Q: The target is a histidine kinase from Oscillospiraceae, possibly just one domain of it.

Target sequence: MYQGDHKRGSRGLPVSIGGSDELIQRAMIRLAVRRGSFAPDPELGSAFYTLGAVGARDLDAAALSLAHQALTPLAGVSVTGVSCSRTGDRLRVNVTLTVGNETKTLEVNLGI

Starting binder: SREELYEEALKIAISIVDEVMKEYGDKVSDEELLNFLKEFLKDNFPDLDEEVIEEIIQLAISR

Predicted structure:
């Protein structure tokens, strides 16, 4: 079953490791990992967890800045937008990326 | 669904293991990787039980 992606998961499967799919996966890791939590490289990840102190008006702009920070080391990916929604002590951050000609939105859900 | 949540968590755990081993292999012990994965999954997938998280970690590492 090689229609890729959902095989078993997503035809799935993107064991495919080159190109856009790899960059998107690497971007997701950098957005979802808590910056500072990975001892071998404390700069890996995002500081989205600091957004709990940010007021609602400023939340999207602050998140955009933090997404840029997290993804700066990753060439070939551009952040084009971020939007946040907060429910209690959980924050959902939707990051829109451009990789080549593809546009993807990635979601990070975290406690703040 | 729970099945989708499990598959998503496993997929990203595998990706993390692959990237960590490729980029940081000489700099990370097995214990450090296990602890990092456990904390990552607890933070990002709070609805998964600890037993399920441990299963995901074992599958991601022992591939």
């Amino acid at each position: 079953m090689y229609q890729g992606d959902h095989k078993r998961g997503s035809r799935g499967l993107p064991v495919s490791i080159g190109g856009s799919d790899e960059l998107i996966q690497r971007a997701m890791i950098r957005l979802a990992v808590r910056r500072g939590s990975f001892a071998p490289d404390p700069e890996l990840g995002s500081a989205f967890y600091t957004l709990g102190a940010v007021g609602a008006r400023d939340l999207d702009a602050a998140a955009l800045s933090l997404a840029h920070q997290a993804l700066t080391p990753l060439a070939g990916v551009s952040v084009t937008g971020v939007s946040c929604s907060r429910t209690g002590d959980r924050l959902r951050v939707n990051v829109t990326l451009t990789v080549g000609n593809e546009t993807k939105t990635l979601e990070v859900n975290l406690g703040i | 669904s729970r099945e989708e949540l499990y598959e998503e968590a496993l997929k990203i755990a595998i990706s993390i293991v692959d990237e960590v081993m490729k980029e940081y292999g000489d700099k990370v012990s097995d214990e450090e990787l296990l602890n990092f994965l456990k904390e990552f999954l607890k933070d990002n997938f709070p609805d998964l039980d600890e037993e399920v998280i441990e299963e995901i970690i074992q599958l991601a590492i022992s591939r």

A: Every structure and binding outcome here is a computed prediction, not an experimental measurement.

Q: The first mutant is I12Q/N44W. Binder I12 rests against target M28, and binder N44 hydrogen-bonds to the backbone of target A32. Would it outcompete the starting design?

A: No, it is predicted to lose badly. W44 keeps the backbone bond and lies against target A32, V108, N109 and L110, but Q12 leaves M28, the binder shifts, and its E19 loses a salt bridge to target R30. Either the lost hydrophobic contact or the added bulk could be responsible.

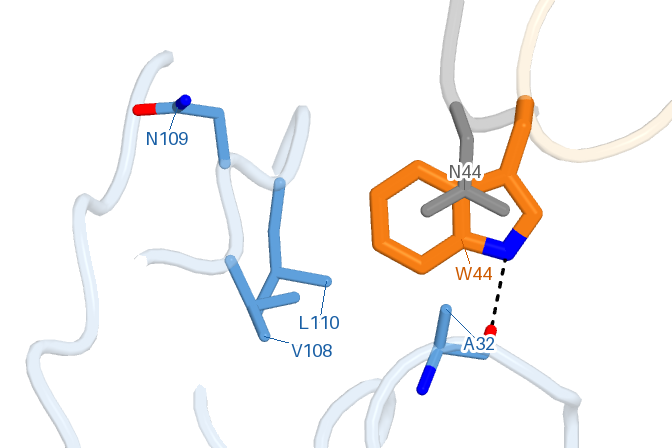
N44W beside target A32, V108, N109 and L110, with the old side chain gray, the new one orange and target residues blue. Dashes in these pictures mark polar contacts in a single prediction; the discussion ignores those that don't recur across predictions.

Q: Binder S15 hydrogen-bonds to target Q25, and binder P46, in a loop, grazes target R90. Is S15M/P46G bad news for binding?

A: Yes, predicted binding suffers greatly. M15 meets target Q25 and I29, but G46 has no lasting contact and the binder shifts. Trading rigid proline for glycine may loosen the loop, though the mutations aren't separated.

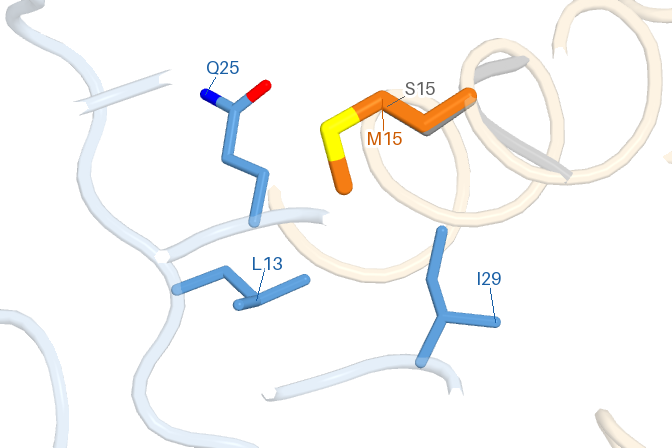
S15M near target L13, Q25 and I29, with the old binder laid onto the new pose.

Q: N44D/P46E changes the binder's contacts with target A32 and R90. Is it an upgrade?

A: No, it's a large predicted downgrade. D44 only brushes A32, E46 finds no steady partner, and the binder moves. Aspartate lacks asparagine's hydrogen-bond donor, which may explain the missing backbone bond.

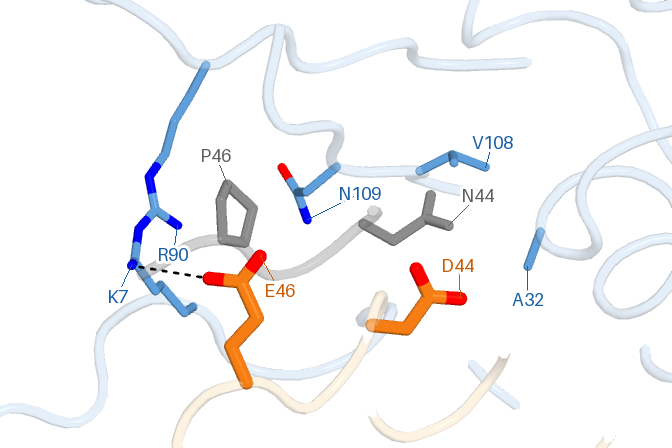
N44D/P46E with target K7, A32, R90, V108 and N109.

Q: Binder K22 forms a salt bridge with target E22, while binder Y24 lies against target F38 and hydrogen-bonds to target D41. Is binding preserved in K22H/Y24N?

A: No, modelled binding is sharply reduced. H22 just skims target R26, and N24 hardly reaches target P40 and D41. Both replacements seem too short to maintain the old interactions.

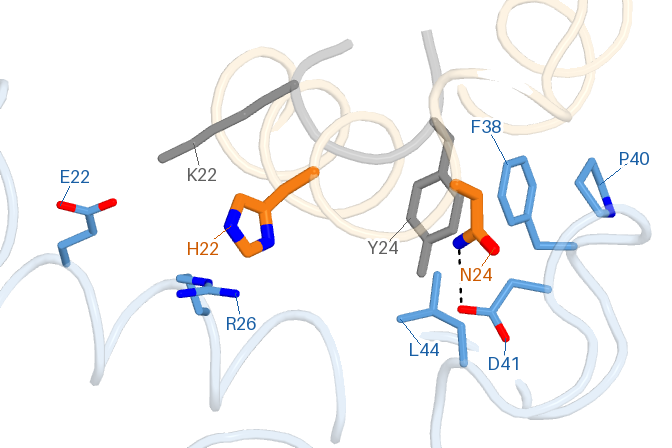
K22H/Y24N with target E22, R26, F38, P40 and D41.

Q: Binder I16 and E19 both touch target I29, and E19 pairs with target R26 and R30. Would I16E/E19S outcompete the starting design?

A: No, it is expected to lose heavily. The binder can't be placed with confidence, so its new contacts are unknown. Putting a charge against hydrophobic I29 while removing salt bridges is a plausible cause.

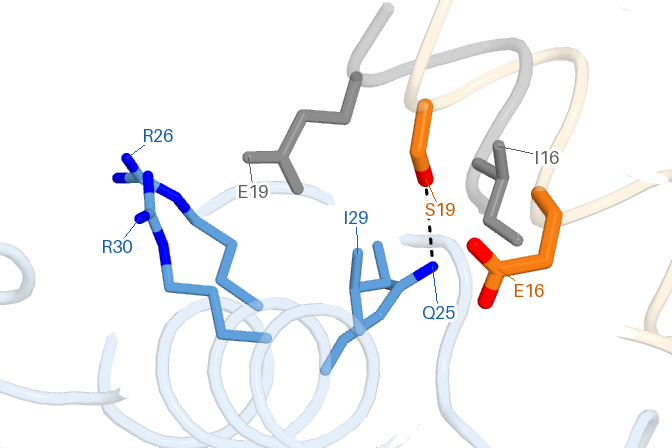
I16E/E19S with target Q25, R26, I29 and R30.

Q: I12L/E19Y replaces that same glutamate, along with the isoleucine on target M28. Is that bad news?

A: No, good news: predicted binding rises, and this becomes the working design. L12 stays on M28, while Y19 spreads over target R26, I29 and L44 and hydrogen-bonds to target R30. The ring's broad surface may more than repay the lost salt bridges, although L12 could contribute.

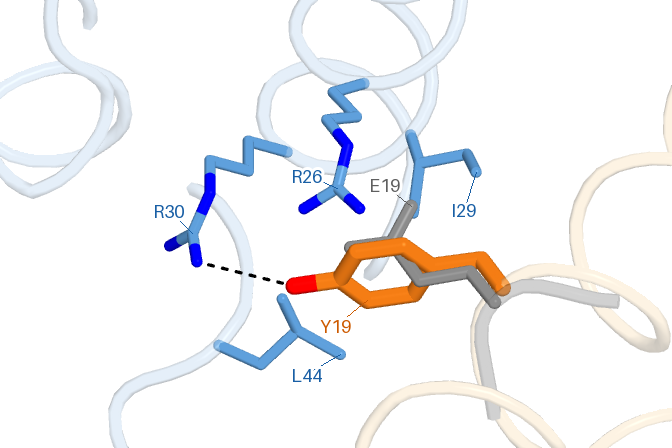
E19Y with target R26, I29, R30 and L44.

Q: Binder E3 has no steady contact, D43 grazes target R34 and R90, and binder N44 bonds to target A32. Is E3K/D43E/N44I an upgrade over the working design?

A: No, it's a predicted downgrade. K3 stays unengaged. E43 gains a salt bridge to target R34 and a backbone hydrogen bond with R90, but I44 makes only glancing contacts. These changes don't clearly explain the decline.

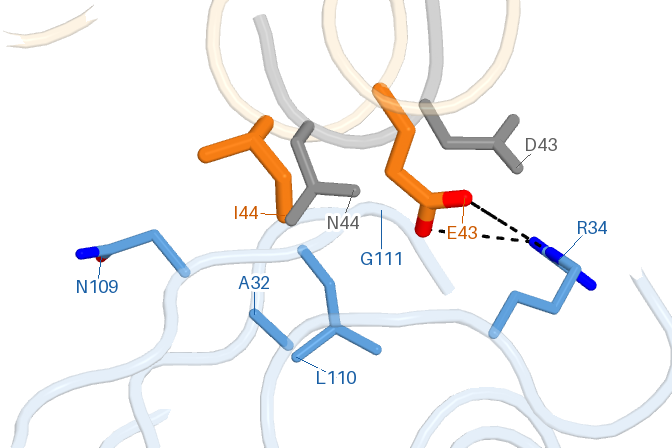
D43E/N44I with target A32, R34, N109, L110 and G111.

Q: Binder L12 sits on target M28, and binder V20 on target F38. Is binding preserved in L12H/V20A?

A: No, computed binding falls steeply. Both new side chains scarcely reach those partners, and binder I16 loses target I29, although binder V28 picks up F38. Thinner hydrophobic packing along the first helix is the likely cost.

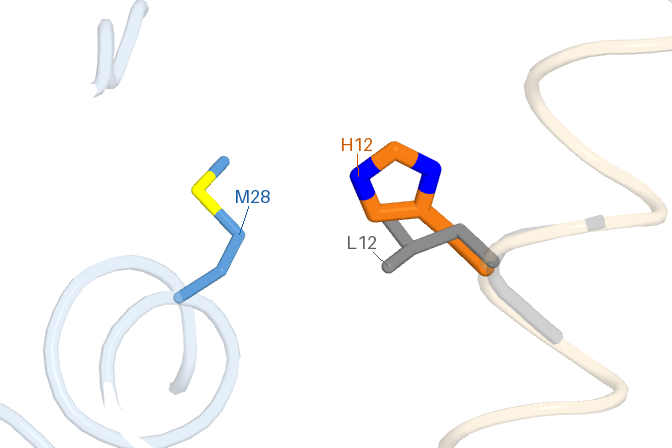
L12H beside target M28, with the old binder laid onto the new pose.

Q: Binder E23 forms a salt bridge with target R26, and binder F40 covers target A32 and V33. Would E23W/F40Y outcompete the working design?

A: No, it is predicted to fall far behind. Y40 keeps those contacts, but W23 leaves R26 for target Q3. Binder L12 also loses target M28, and binder N44 its bond to A32. The broken charge pair may matter, but so may the added hydroxyl.

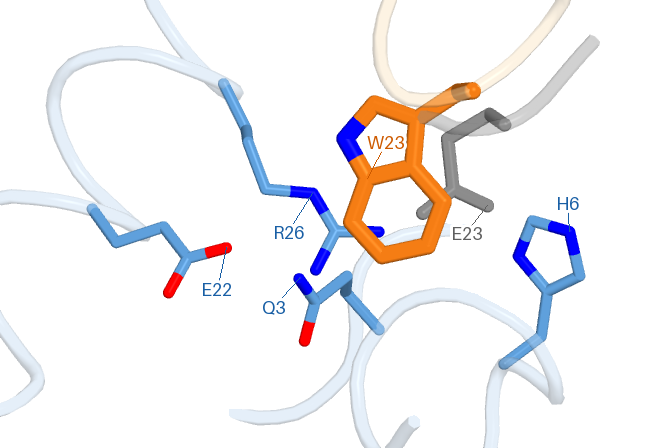
E23W with target Q3, H6, E22 and R26.

Q: Binder Y19 spans target R26, I29, R30 and L44, and binder V28, in a loop, touches target P40. Is Y19V/V28W bad news?

A: Yes, modelled binding suffers severely. W28 reaches target F38 as well as P40, but V19 retains only I29. Valine probably covers too little of that patch, and tryptophan may be too bulky for the loop.

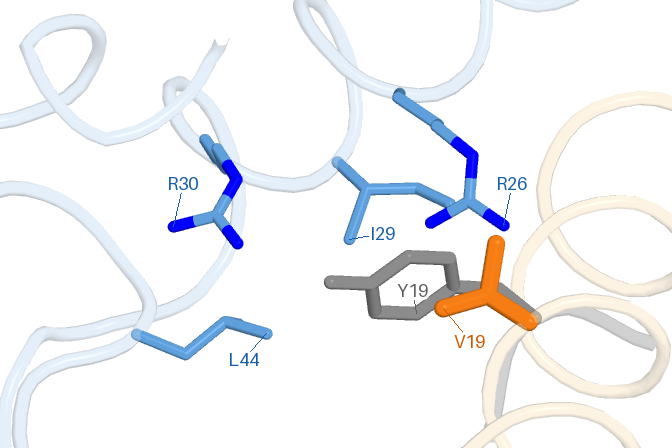
Y19V with target R26, I29, R30 and L44.

Q: Binder K11 has no stable partner, while Y24 engages target F38 and D41. Is K11E/Y24R an upgrade?

A: No, it's a downgrade in the prediction. R24 lies along target F38, P40 and D41 and forms a salt bridge with D41, while binder E11 remains unengaged. Those contacts look reasonable and leave the result unexplained.

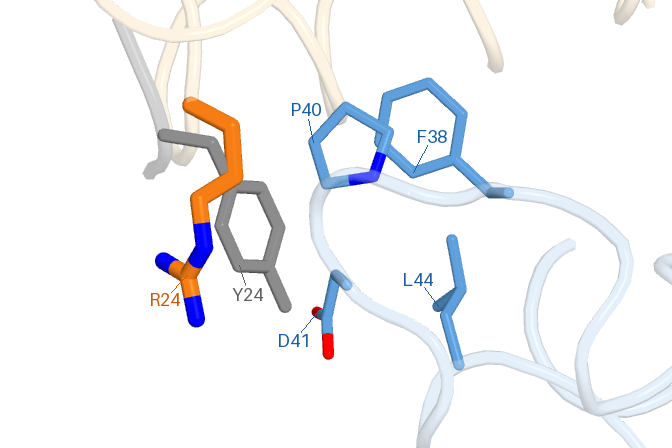
Y24R with target F38, P40, D41 and L44.

Q: Binder V20 leans on target F38, and binder K27 skims target P40. Is binding preserved in V20A/K27R?

A: Yes, predicted binding is essentially preserved, and the working design stays unchanged. A20 only brushes F38, as R27 does P40. Binder D43 gains a bond to the backbone of target G111, while binder N44 loses its bond to target A32. Since V20A is tolerated here, L12H probably drove the loss in L12H/V20A.

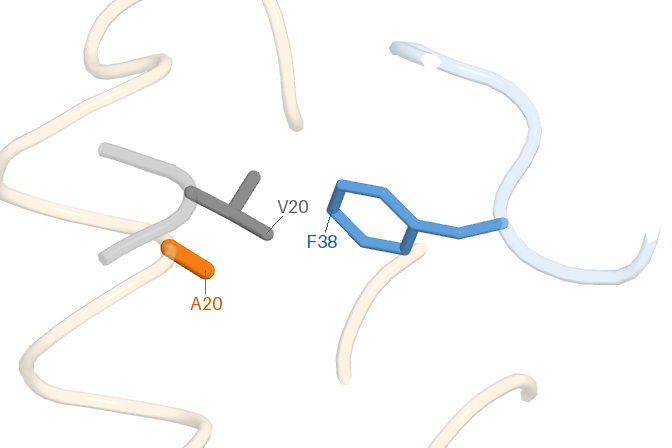
V20A beside target F38.

Q: Binder S15 now only grazes target Q25 and I29, and binder V20 still meets target F38. Would S15I/V20I outcompete the working design?

A: Yes, it is predicted to, and both mutations carry forward. I15 settles against Q25 and I29, I20 holds F38, and binder V28 joins it there, though binder N44 loses its bond to target A32. The larger aliphatic side chains probably fill the interface better, but neither can take sole credit.

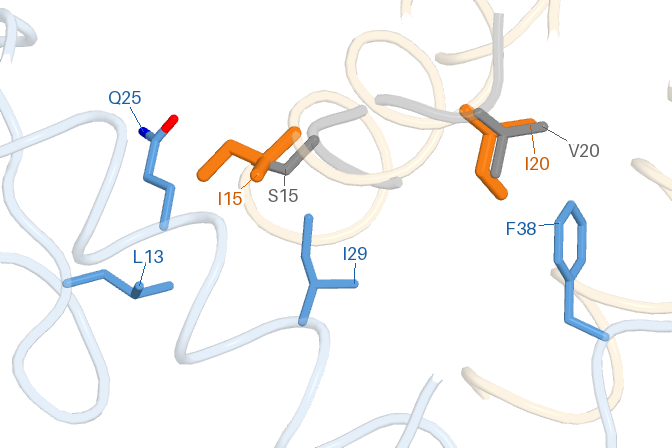
S15I/V20I with target L13, Q25, I29 and F38.

Q: Binder E23 pairs with target R26, binder D43 bonds to target R34 and R90, and binder V52 has no regular contact. Is E23R/D43E/V52T bad news?

A: No, the prediction is neutral news, and the mutations aren't kept. E43 retains both bonds and adds target L110 and the G111 backbone, while T52 stays unengaged. However, R23 puts a positive charge near R26, and binder K22 loses target E22. Gains and losses may cancel.

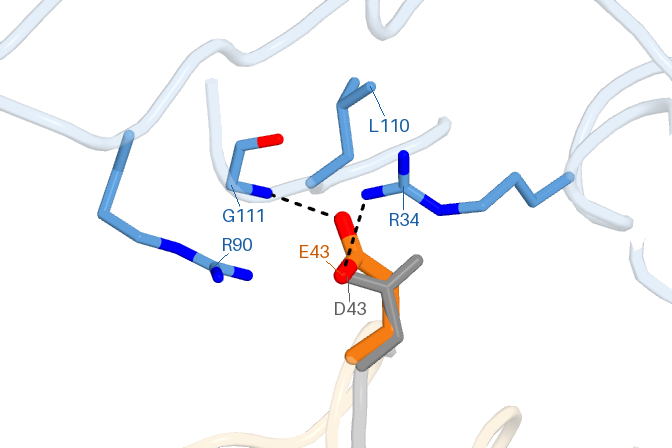
D43E with target R34, R90, L110 and G111.

Q: Binder I15 touches target Q25 and I29, binder Y19 covers target R26, I29 and L44, and binder F36 meets target V33, S37 and F38. Is I15K/Y19F/F36L an upgrade?

A: No, it's a computed downgrade. F19 keeps the ring's contacts and adds target R30, but K15 hardly engages its neighbours, L36 loses S37, and binder F40 loses V33. Poorer packing at binder positions 15 and 36 may outweigh new contacts elsewhere.

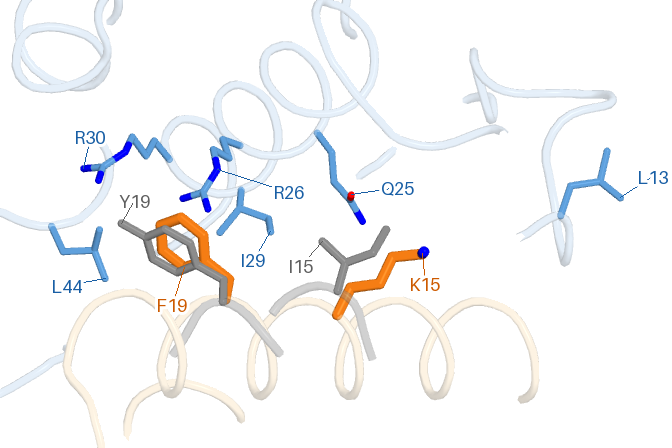
I15K/Y19F with target Q25, R26, I29, R30 and L44.

Q: Binder V28 rests on target F38 and P40, binder N35 has no steady partner, and N44 now hydrogen-bonds to target R11. Is binding preserved in V28I/N35K/N44L?

A: Preserved and improved, by prediction, making this the working design. I28 keeps both partners, K35 remains unengaged, and L44 trades its hydrogen bonds for light contact with target R11, A32, R90, V108 and N109. Isoleucine may fit more snugly, but the contacts offer no clear explanation.

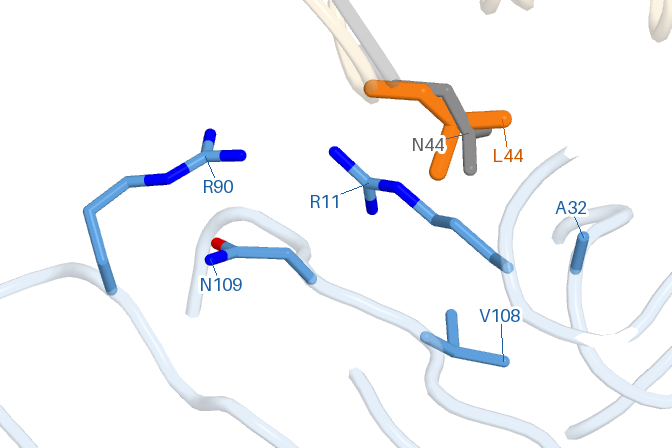
N44L with target R11, A32, R90, V108 and N109.

Q: Binder I20 and I28 share target F38, and I28 also touches target P40. Would I20F/I28M outcompete the working design?

A: No, it is expected to lose by a wide margin. M28 keeps the same partners and F20 extends to target I29 and L44, but binder Y19 loses L44. The new ring may crowd the tyrosine, though methionine's flexibility could also cost something.

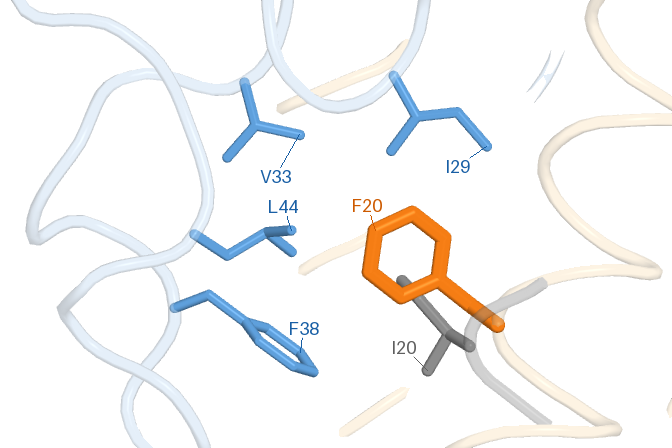
I20F with target I29, V33, F38 and L44.

Q: Which design comes out best overall?

A: The one carrying I12L/S15I/E19Y/V20I/V28I/N35K/N44L. It is predicted to bind far better than the start, with a confidently modelled interface.

Final binder: SREELYEEALKLAIIIVDYIMKEYGDKISDEELLKFLKEFLKDLFPDLDEEVIEEIIQLAISR

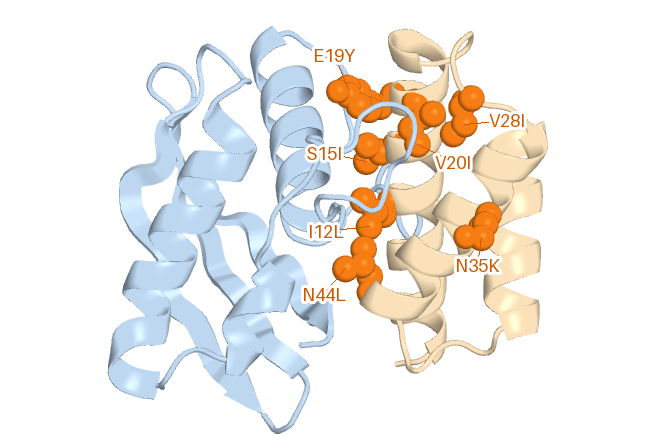
The final complex, with the target pale blue, the binder pale orange and side chains that differ from the start as orange spheres.

Q: What does this target want from a binder?

A: The predictions favor hydrophobic coverage of target I29 and F38. On the binder, that means isoleucines at 15 and 16 against I29, an aromatic ring at 19 that also spans target R26 and L44, and medium-sized branched side chains at 20 and 28 against F38. Binder Y24 adds a hydrogen bond to target D41, while binder F36 and F40 cover the surface around target V33.

Around that core, the favored design pairs opposite charges: binder K22 with target E22, binder E23 with target R26, and binder D43 with target R34. A hydrogen bond from binder position 44 appears dispensable.

The predictions disfavor mutants with polar residues at binder position 12, charges at 15 or 16, small side chains at 19, replacements for Y24, or aromatic bulk at 20, 28 or 44. Because these mutations all come in combinations, each single-position preference remains an inference.